Target, the uncharacterized Arabidopsis thaliana protein At4g17700: MEEYEFLVRVREAGGFDIEHLMDTKPSSCVIGCREFDNNDDYNAHIVLFARMGIHKYNMIQGTNLQLSCVEKYNYRSPRVYSAFYITLIAKDPDACNSLVTFQTRVVEEGFNMTKLSCNIARPKPGPQENAALPRHSVDLEPVDVFYKGSLPEWPPEDAFNDNI

Starting antibody Fv, with heavy (HC) and light (LC) chains each numbered sequentially: VH: EVQLVESGGGVVQPGRSLRLSCSASGFTFSDYAMSWVRQAPGKGLEWVAYISYDGSNTYYPDSVKGRFTISRDNSKNTLFLQMDSLRPEDTGVYFCAREWDYEWFDYWGQGTPVTVSS VL: DIQMTQSPSSLSASVGDRVTITCRASQDISNYLTWYQQTPGKAPKLLIYDASNLQEGVPSRFSGSGSGTDYTFTISSLQPEDIATYYCQQWYNLPYTFGQGTKLQIT

Modelled complex:
């Protein structure tokens, strides 16, 4: 299967649920699927990205979703950026602490979190909704502008050094 | 600071060949996929060729497949489009464009005009 | 091939007006859509990627929205420098295809 044909199949699946495609992945594609493991050294980056997506959604929608856990993530790392498709569970205190499966896509340009942007942040669509950006689409600022303009309100992991 | 400069356009008769060049500067050329996009006089945009960062993958629409060949020389920061068996409908301005690897075009050159007429 | 249809093909508006341009895809493209601005005699310039994200340096009066097959580009308060032709482009699948363009003029 050619690289672009595989990427189309990934796009058809929405990028978040692609494990069933991985047996057909061309060797030229830099795409990985990871179950979230609390012992992985990269976990602090993924948790930060998950919270960034939830925070952005909360600011735009006026909600108060809270990260409960990260379930899994997929990454695509062409040479000039890395994209992370993160599936997580959020808790909604305003809906009797109900749990919501939530999806966020975070893009890192350069390394060490030099530029981060979040361009998908949403509750996971139901099976009848076939959109990568459902009705809660957001207009996201580049993260380097965000970090320069305000202090993070994220958990203590934000105290990690500048070279994550 | 990103600069893309096309050259090699001109006036040619139908059935002849032309080779376009695009000189890249201000970024690491070998990290980026590249495309050619053309615009007929007074018309819209049409994508005509893609090449991956290392040159290992190339793609074309049916309108030019078999006639156009995209290539690159990463040691010289140069993108090429070999256009064979040219037709009057190939007339237009040809832009060199930098890609986000099968996604969109973030920087464009100024374009080089190609006219195919008898 | 995925066909992209823009509406209107041309429009005139006054400085300060809200301008809306639509783009319809022949199939669901899942927000894999980009908007470009082309001023006369110049190359296209990227304005909006992923249907709704502003490129760095693009004024906040520009916005994009939509999903599935139907996408909208909006200028909230038209400025004189916004005279251009606007194109949508899908990147869901090859070949990349563009809308036919919308020529915007100021009265």
């Amino acid at each position: 299967m050619e690289e672009y044909e595989f990427l189309v199949r990934v796009r058809e699946a929405g990028g978040f649920d692609i494990e069933h495609l991985m047996d057909t992945k061309p060797s030229s594609c830099v795409i990985g699927c990871r179950e979230f493991d609390n012992n992985d050294d990269y976990n602090a980056h993924i948790v930060l990205f998950a919270r960034m997506g939830i925070h952005k959604y909360n600011m735009i929608q006026g909600t108060n979703l809270q990260l409960s856990c990260v379930e899994k993530y997929n990454y695509r790392s062409p040479r000039v950026y890395s994209a992370f498709y993160i599936t997580l569970i959020a808790k909604d205190p305003d809906a009797c602490n109900s749990l919501v499966t939530f999806q966020t896509r975070v893009v890192e340009e350069g390394f060490n979190m030099t530029k981060l942007s979040c361009n998908i942040a949403r509750p996971k669509p139901g099976p009848q909704e076939n959109a990568a950006l459902p009705r809660h689409s957001v207009d996201l600022e580049p993260v380097d502008v965000f970090y320069k303009g305000s202090l993070p309100e994220w958990p203590p992991e934000d105290a990690f050094n500048d070279n994550i | 600071e990103v600069q893309l400069v096309e050259s090699g356009g001109g006036v040619v008769q139908p059935g002849r060949s032309l080779r376009l060049s695009c000189s890249a500067s201000g970024f690491t050329f070998s990290d980026y996929a590249m495309s050619w996009v053309r615009q007929a006089p007074g018309k819209g945009l049409e994508w005509v060729a893609y090449i991956s960062y290392d040159g290992s993958n190339t793609y074309y629409p049916d309108s030019v497949k078999g006639r156009f060949t995209i290539s690159r020389d990463n040691s010289k920061n140069t993108l090429f489009l070999q256009m064979d068996s040219l037709r009057p409908e190939d007339t237009g301005v040809y832009f060199c464009a930098r890609e986000w690897d099968y996604e969109w075009f973030d920087y464009w050159g100024q374009g080089t005009p190609v006219t195919v007429s008898s | 091939d995925i066909q992209m249809t823009q509406s209107p093909s041309s429009l005139s508006a006054s400085v300060g007006d809200r301008v809306t341009i639509t783009c319809r895809a022949s199939q669901d493209i899942s927000n894999y859509l980009t908007w470009y601005q082309q001023t006369p005699g110049k190359a296209p310039k990227l304005l909006i990627y992923d249907a709704s994200n502003l490129q760095e340096g693009v004024p906040s009066r520009f916005s994009g929205s939509g999903s599935g097959t139907d996408y909208t580009f909006t200028i909230s308060s038209l400025q004189p420098e916004d005279i251009a032709t606007y194109y949508c482009q899908q990147w869901y699948n090859l070949p990349y295809t563009f809308g036919q363009g919308t020529k915007l003029q100021i009265t």

Every structure and effect described here is predicted by computer, not measured.

Consider LC Y32E in CDR-L1. Relative to the starting design, predicted affinity is sharply lowered. The tyrosine lies against target R11. Glutamate could in principle pair with that arginine, but the mutant cannot be placed reliably on the target, which suggests that the ring matters more than an opposite charge.

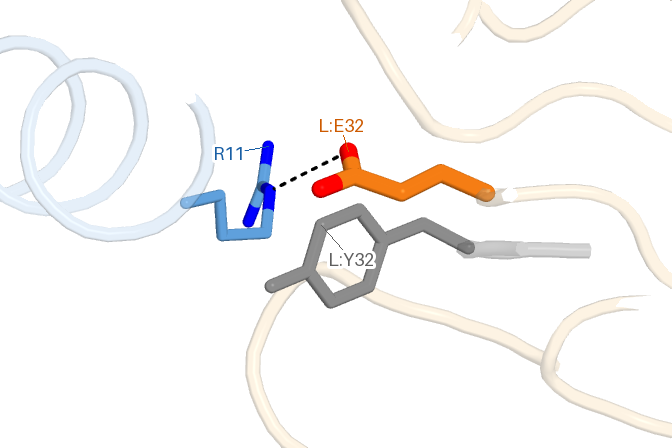
LC Y32E beside target R11, with the old side chain gray, the new one orange and the target blue. These views use one predicted model apiece and draw its polar contacts as dashes; a bond that most other predictions lack is treated as absent in the text.

Here is the call for HC S52K with LC W91Y and N93H: predicted binding is up. HC S52 has no steady partner, whereas lysine forms a salt bridge with target E3. In CDR-L3, LC Y91 keeps the backbone hydrogen bond to target R11 without the tryptophan's packing, and LC H93 stays against target V8 while adding a hydrogen bond to E12. The pose shifts, and HC E103 pairs with target R11. No single swap can be credited, and all three carry forward.

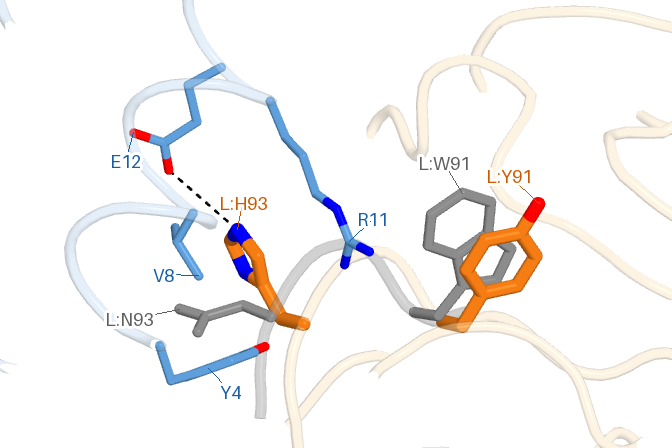
LC N93H and W91Y with target Y4, V8, R11 and E12.

With HC N57R and W100R, the modelled hold on the target is about the same as in the best design so far. HC N57 only grazes target E3, while arginine forms a salt bridge with E2. In CDR-H3, HC R100 preserves the tryptophan's packing on target V80 and Y81 and turns its contact with E109 into a salt bridge. Losses elsewhere, including the pairing of HC E103 with target R11, may offset these gains. Neither swap is kept.

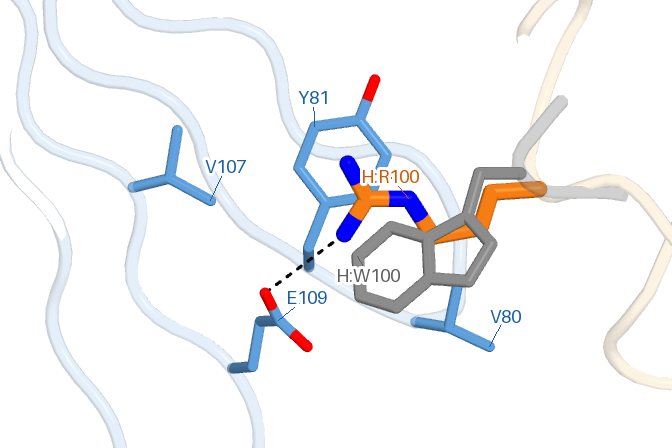
HC W100R with target V80, Y81, V107 and E109.

For the mutant combining HC W100R with LC N53Y, the predicted verdict is beneficial. HC R100 again lies on target V80 and Y81 and pairs with E109. In CDR-L2, LC N53 merely brushes the target, but in the shifted pose tyrosine hydrogen-bonds to the backbone of target C118 and rests against N119 and D139. Since the arginine brings no net gain in the previous mutant, the tyrosine's longer reach plausibly contributes. Both swaps carry forward.

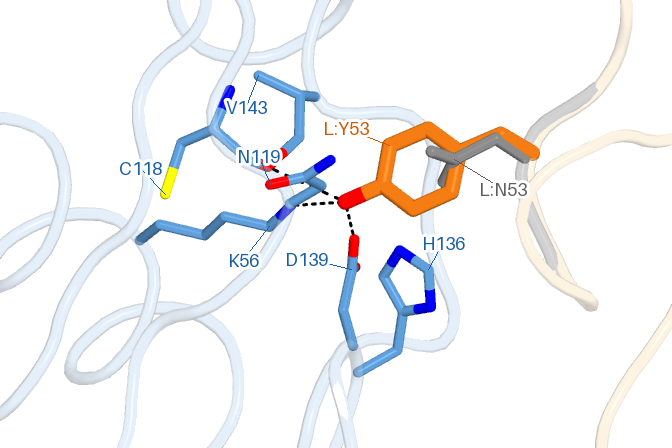
LC N53Y near target C118, N119 and D139, with the old binder laid onto the new pose.

Consider HC D54E in CDR-H2. Relative to the best design so far, predicted affinity is neither raised nor lowered. The swap lengthens the side chain and keeps its charge, but neither acid finds a lasting partner. New contacts from CDR-L2 to target P142 and D144 bring no evident benefit, and the swap is set aside.

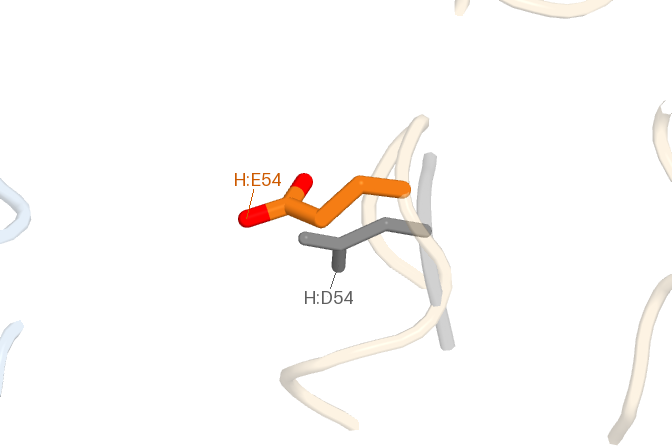
HC D54E, with no target residue close enough to draw.

Here is the call for HC D54E with LC Y53T: computed binding is flat. Threonine gives up the tyrosine's contacts with target C118, N119 and D139, and instead hydrogen-bonds to S137 and touches L140. Its hydroxyl and methyl groups apparently offer a comparable way to engage this region. HC E54 still lacks a partner, and neither swap is adopted.

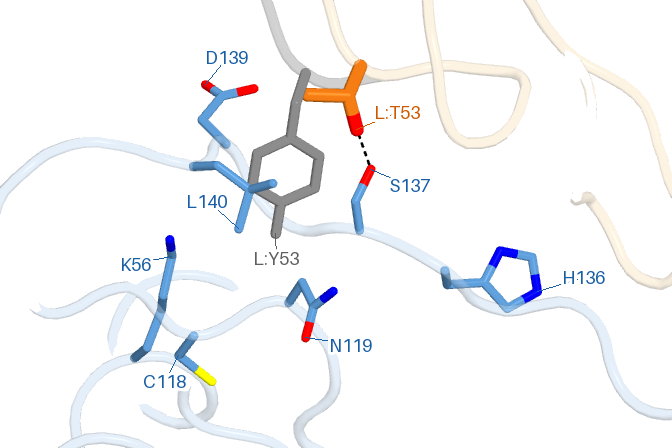
LC Y53T among target C118, N119, S137, D139 and L140.

With HC D54E and LC Y53N, the predicted hold probably loosens. The restored asparagine only skims target S117, C118 and N119, without the tyrosine's hydrogen bond or packing. The pose shifts, and LC D50 gains a salt bridge with target R105. Because HC D54E alone is neutral, any drop likely reflects the weaker contact at LC 53. The tyrosine stays.

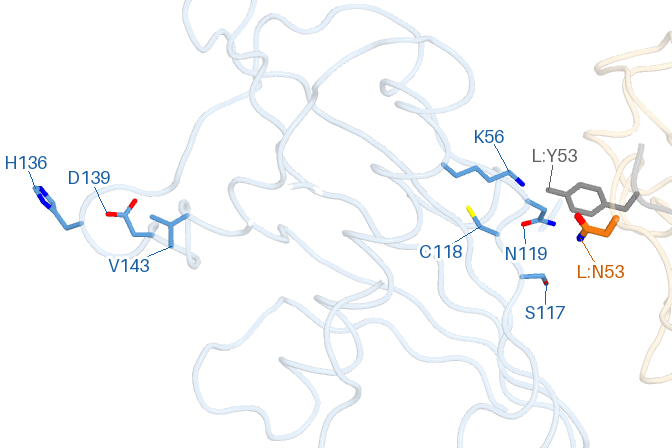
LC Y53N near target S117, C118, N119 and D139.

For HC D54E with LC H93N, the predicted verdict is slightly beneficial. Back at asparagine, LC 93 still touches target V8 but loses the hydrogen bond to E12. HC E54 just reaches target R79, and the HC S30 backbone gains a hydrogen bond to that arginine. HC Y102 and LC Y92 add packing on target E3 and V8, respectively. The swapped residues' own contacts hardly explain the gain, which may come from these small adjustments. Both swaps carry forward.

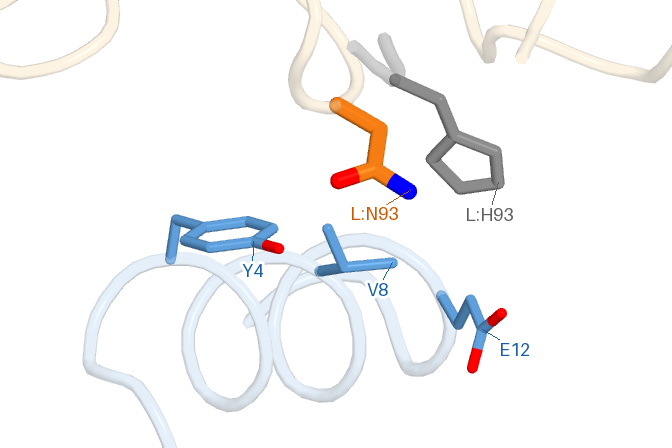
LC H93N with target Y4, V8 and E12.

Consider LC Y32W. Against the best design so far, predicted affinity is lowered. Tryptophan retains the tyrosine's packing on target R11 and R135 and also reaches L133. Elsewhere, however, hydrogen bonds from HC D101 to target R76 and from LC Y53 to target N119 disappear, as does the contact of LC Y92 with target V8. The bulkier ring may gain local contact at the expense of the wider fit, and tyrosine is retained.

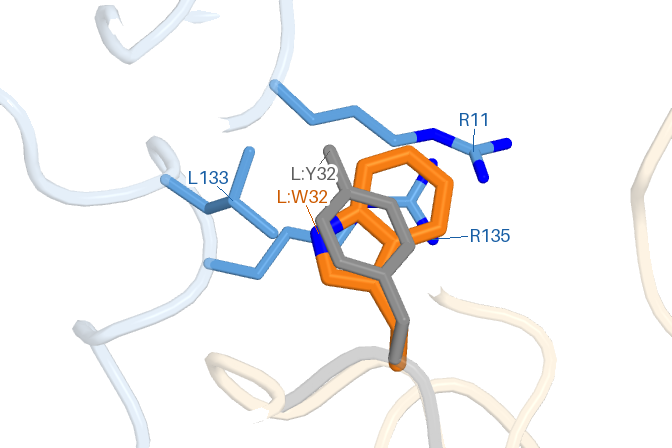
LC Y32W with target R11, L133 and R135.

Here is the call for LC S30R with LC Q55E: predicted binding is flat. LC S30 scarcely meets target R135, whereas the longer arginine lies against E12 and A132 and hydrogen-bonds to the A132 backbone. LC 55 makes no stable contact as either glutamine or glutamate. The added contacts yield no net gain, and neither swap is kept.

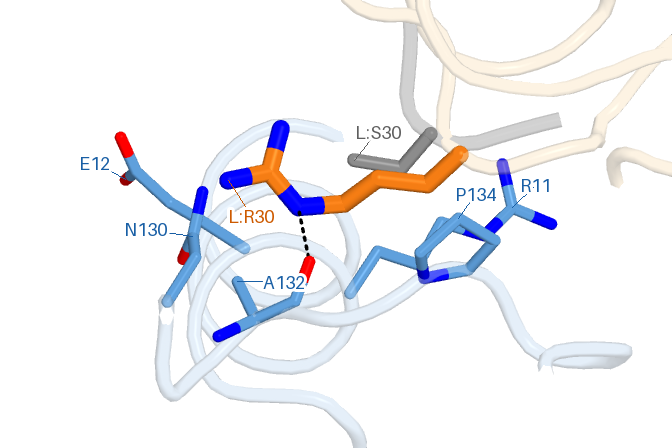
LC S30R near target R11, E12, N130, A132 and P134.

With HC Y32W and LC S30R, the modelled hold is essentially unchanged. In CDR-H1, tryptophan rests on target V80 just as tyrosine does, so the larger ring finds no new partner. LC R30 lies against target E12 and hydrogen-bonds to its backbone, but LC Y53 loses its contacts with target N119, perhaps cancelling the benefit. The best design so far stands.

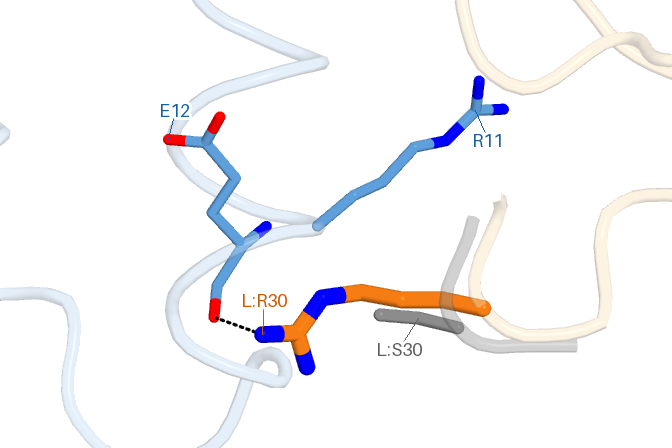
LC S30R beside target R11 and E12.

For LC S30R with LC N31S, the computed verdict is slightly beneficial. LC R30 again lies against target E12, putting a positive side chain by an acidic one, though without a salt bridge. At LC 31, asparagine's packing on target H136 gives way to serine's glancing contact with R135. As the earlier mutants with LC R30 are neutral, the smaller neighbour or the combination may be responsible, but the contacts do not show how. Both swaps carry forward.

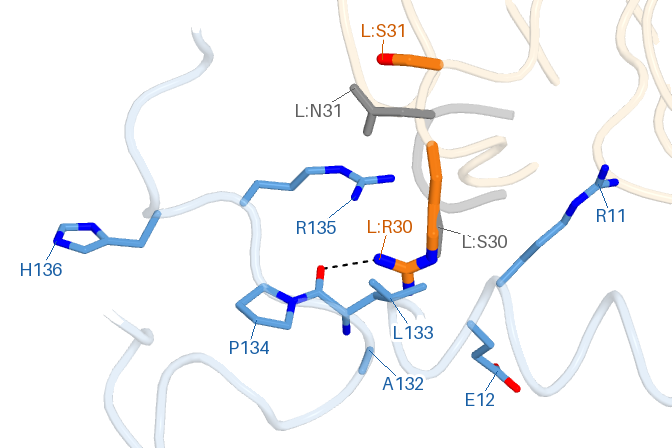
LC S30R and N31S near target E12, A132, R135 and H136.

Consider HC K52N with LC R30Y. Relative to the best design so far, predicted affinity is lowered. HC K52 forms a salt bridge with target E3 and hydrogen-bonds to the backbone of target S28, and the shorter, neutral asparagine does neither. LC Y30 still meets target E12 and adds A132. Losing the lysine therefore looks the likelier cause, although the swaps are not tested separately. Both are dropped.

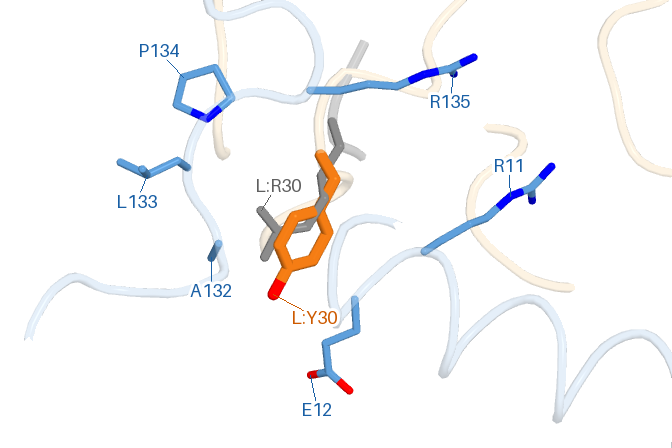
LC R30Y near target R11, E12, A132 and R135.

Here is the call for HC Y32V with LC D28Y and L94I: predicted binding is down by a wide margin. Valine at HC 32 hardly reaches target V80, against which the tyrosine rests. LC 28 has no steady contact before or after, and LC I94 meets target Y4 as leucine does. The missing ring is a plausible cause, but isoleucine's different branching or the lost charge at LC 28 could also matter. None of these swaps is kept.

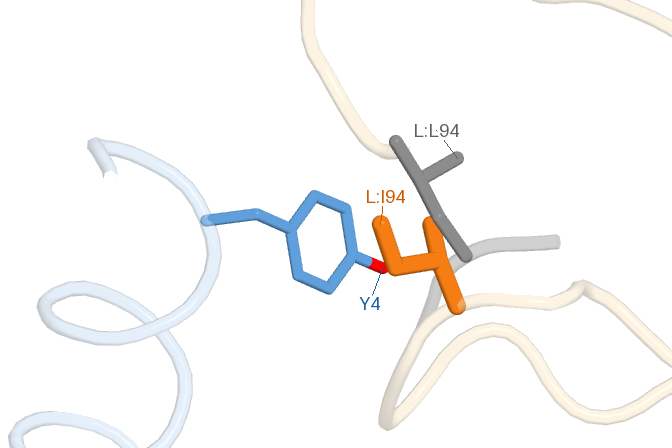
LC L94I beside target Y4.

The best design overall carries HC S52K, D54E and W100R with LC S30R, N31S, N53Y and W91Y. Its interface is modelled with confidence, and it is predicted to bind far better than the start.

Final sequence: VH: EVQLVESGGGVVQPGRSLRLSCSASGFTFSDYAMSWVRQAPGKGLEWVAYIKYEGSNTYYPDSVKGRFTISRDNSKNTLFLQMDSLRPEDTGVYFCARERDYEWFDYWGQGTPVTVSS VL: DIQMTQSPSSLSASVGDRVTITCRASQDIRSYLTWYQQTPGKAPKLLIYDASYLQEGVPSRFSGSGSGTDYTFTISSLQPEDIATYYCQQYYNLPYTFGQGTKLQIT

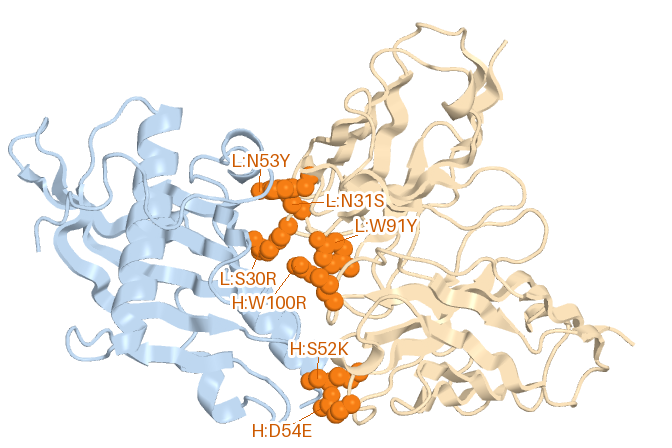
The final complex, with the target pale blue, the binder pale orange and side chains that differ from the start as orange spheres.

The predictions favor a binder that covers the target's helical residues Y4, L7, V8 and R11 with aromatic and hydrophobic side chains, here HC Y59 and Y102 and LC Y32, Y92 and L94. The backbones of HC Y102, LC Y91 and LC Y92 also hydrogen-bond to target R11. On the target's P78 to Y81 loop, they favor an aromatic residue at HC 32 against V80, with HC Y53 and CDR-H3 covering the neighbouring residues.

Around this packing, the favored designs match charges: HC K52 with target E3, HC R100 with target E109 and HC D101 with target R76. LC 53 seems to do better with tyrosine or threonine than with asparagine, although it is not among the final model's steady contacts. Arginine at LC 30 with serine at LC 31 adds a little.

The clearest swaps to avoid are glutamate and tryptophan at LC 32. Mutants that remove the HC 52 lysine or the HC 32 ring also lose predicted affinity, though other swaps accompany both. Extra bulk or an added contact is not in itself a reason to expect tighter binding.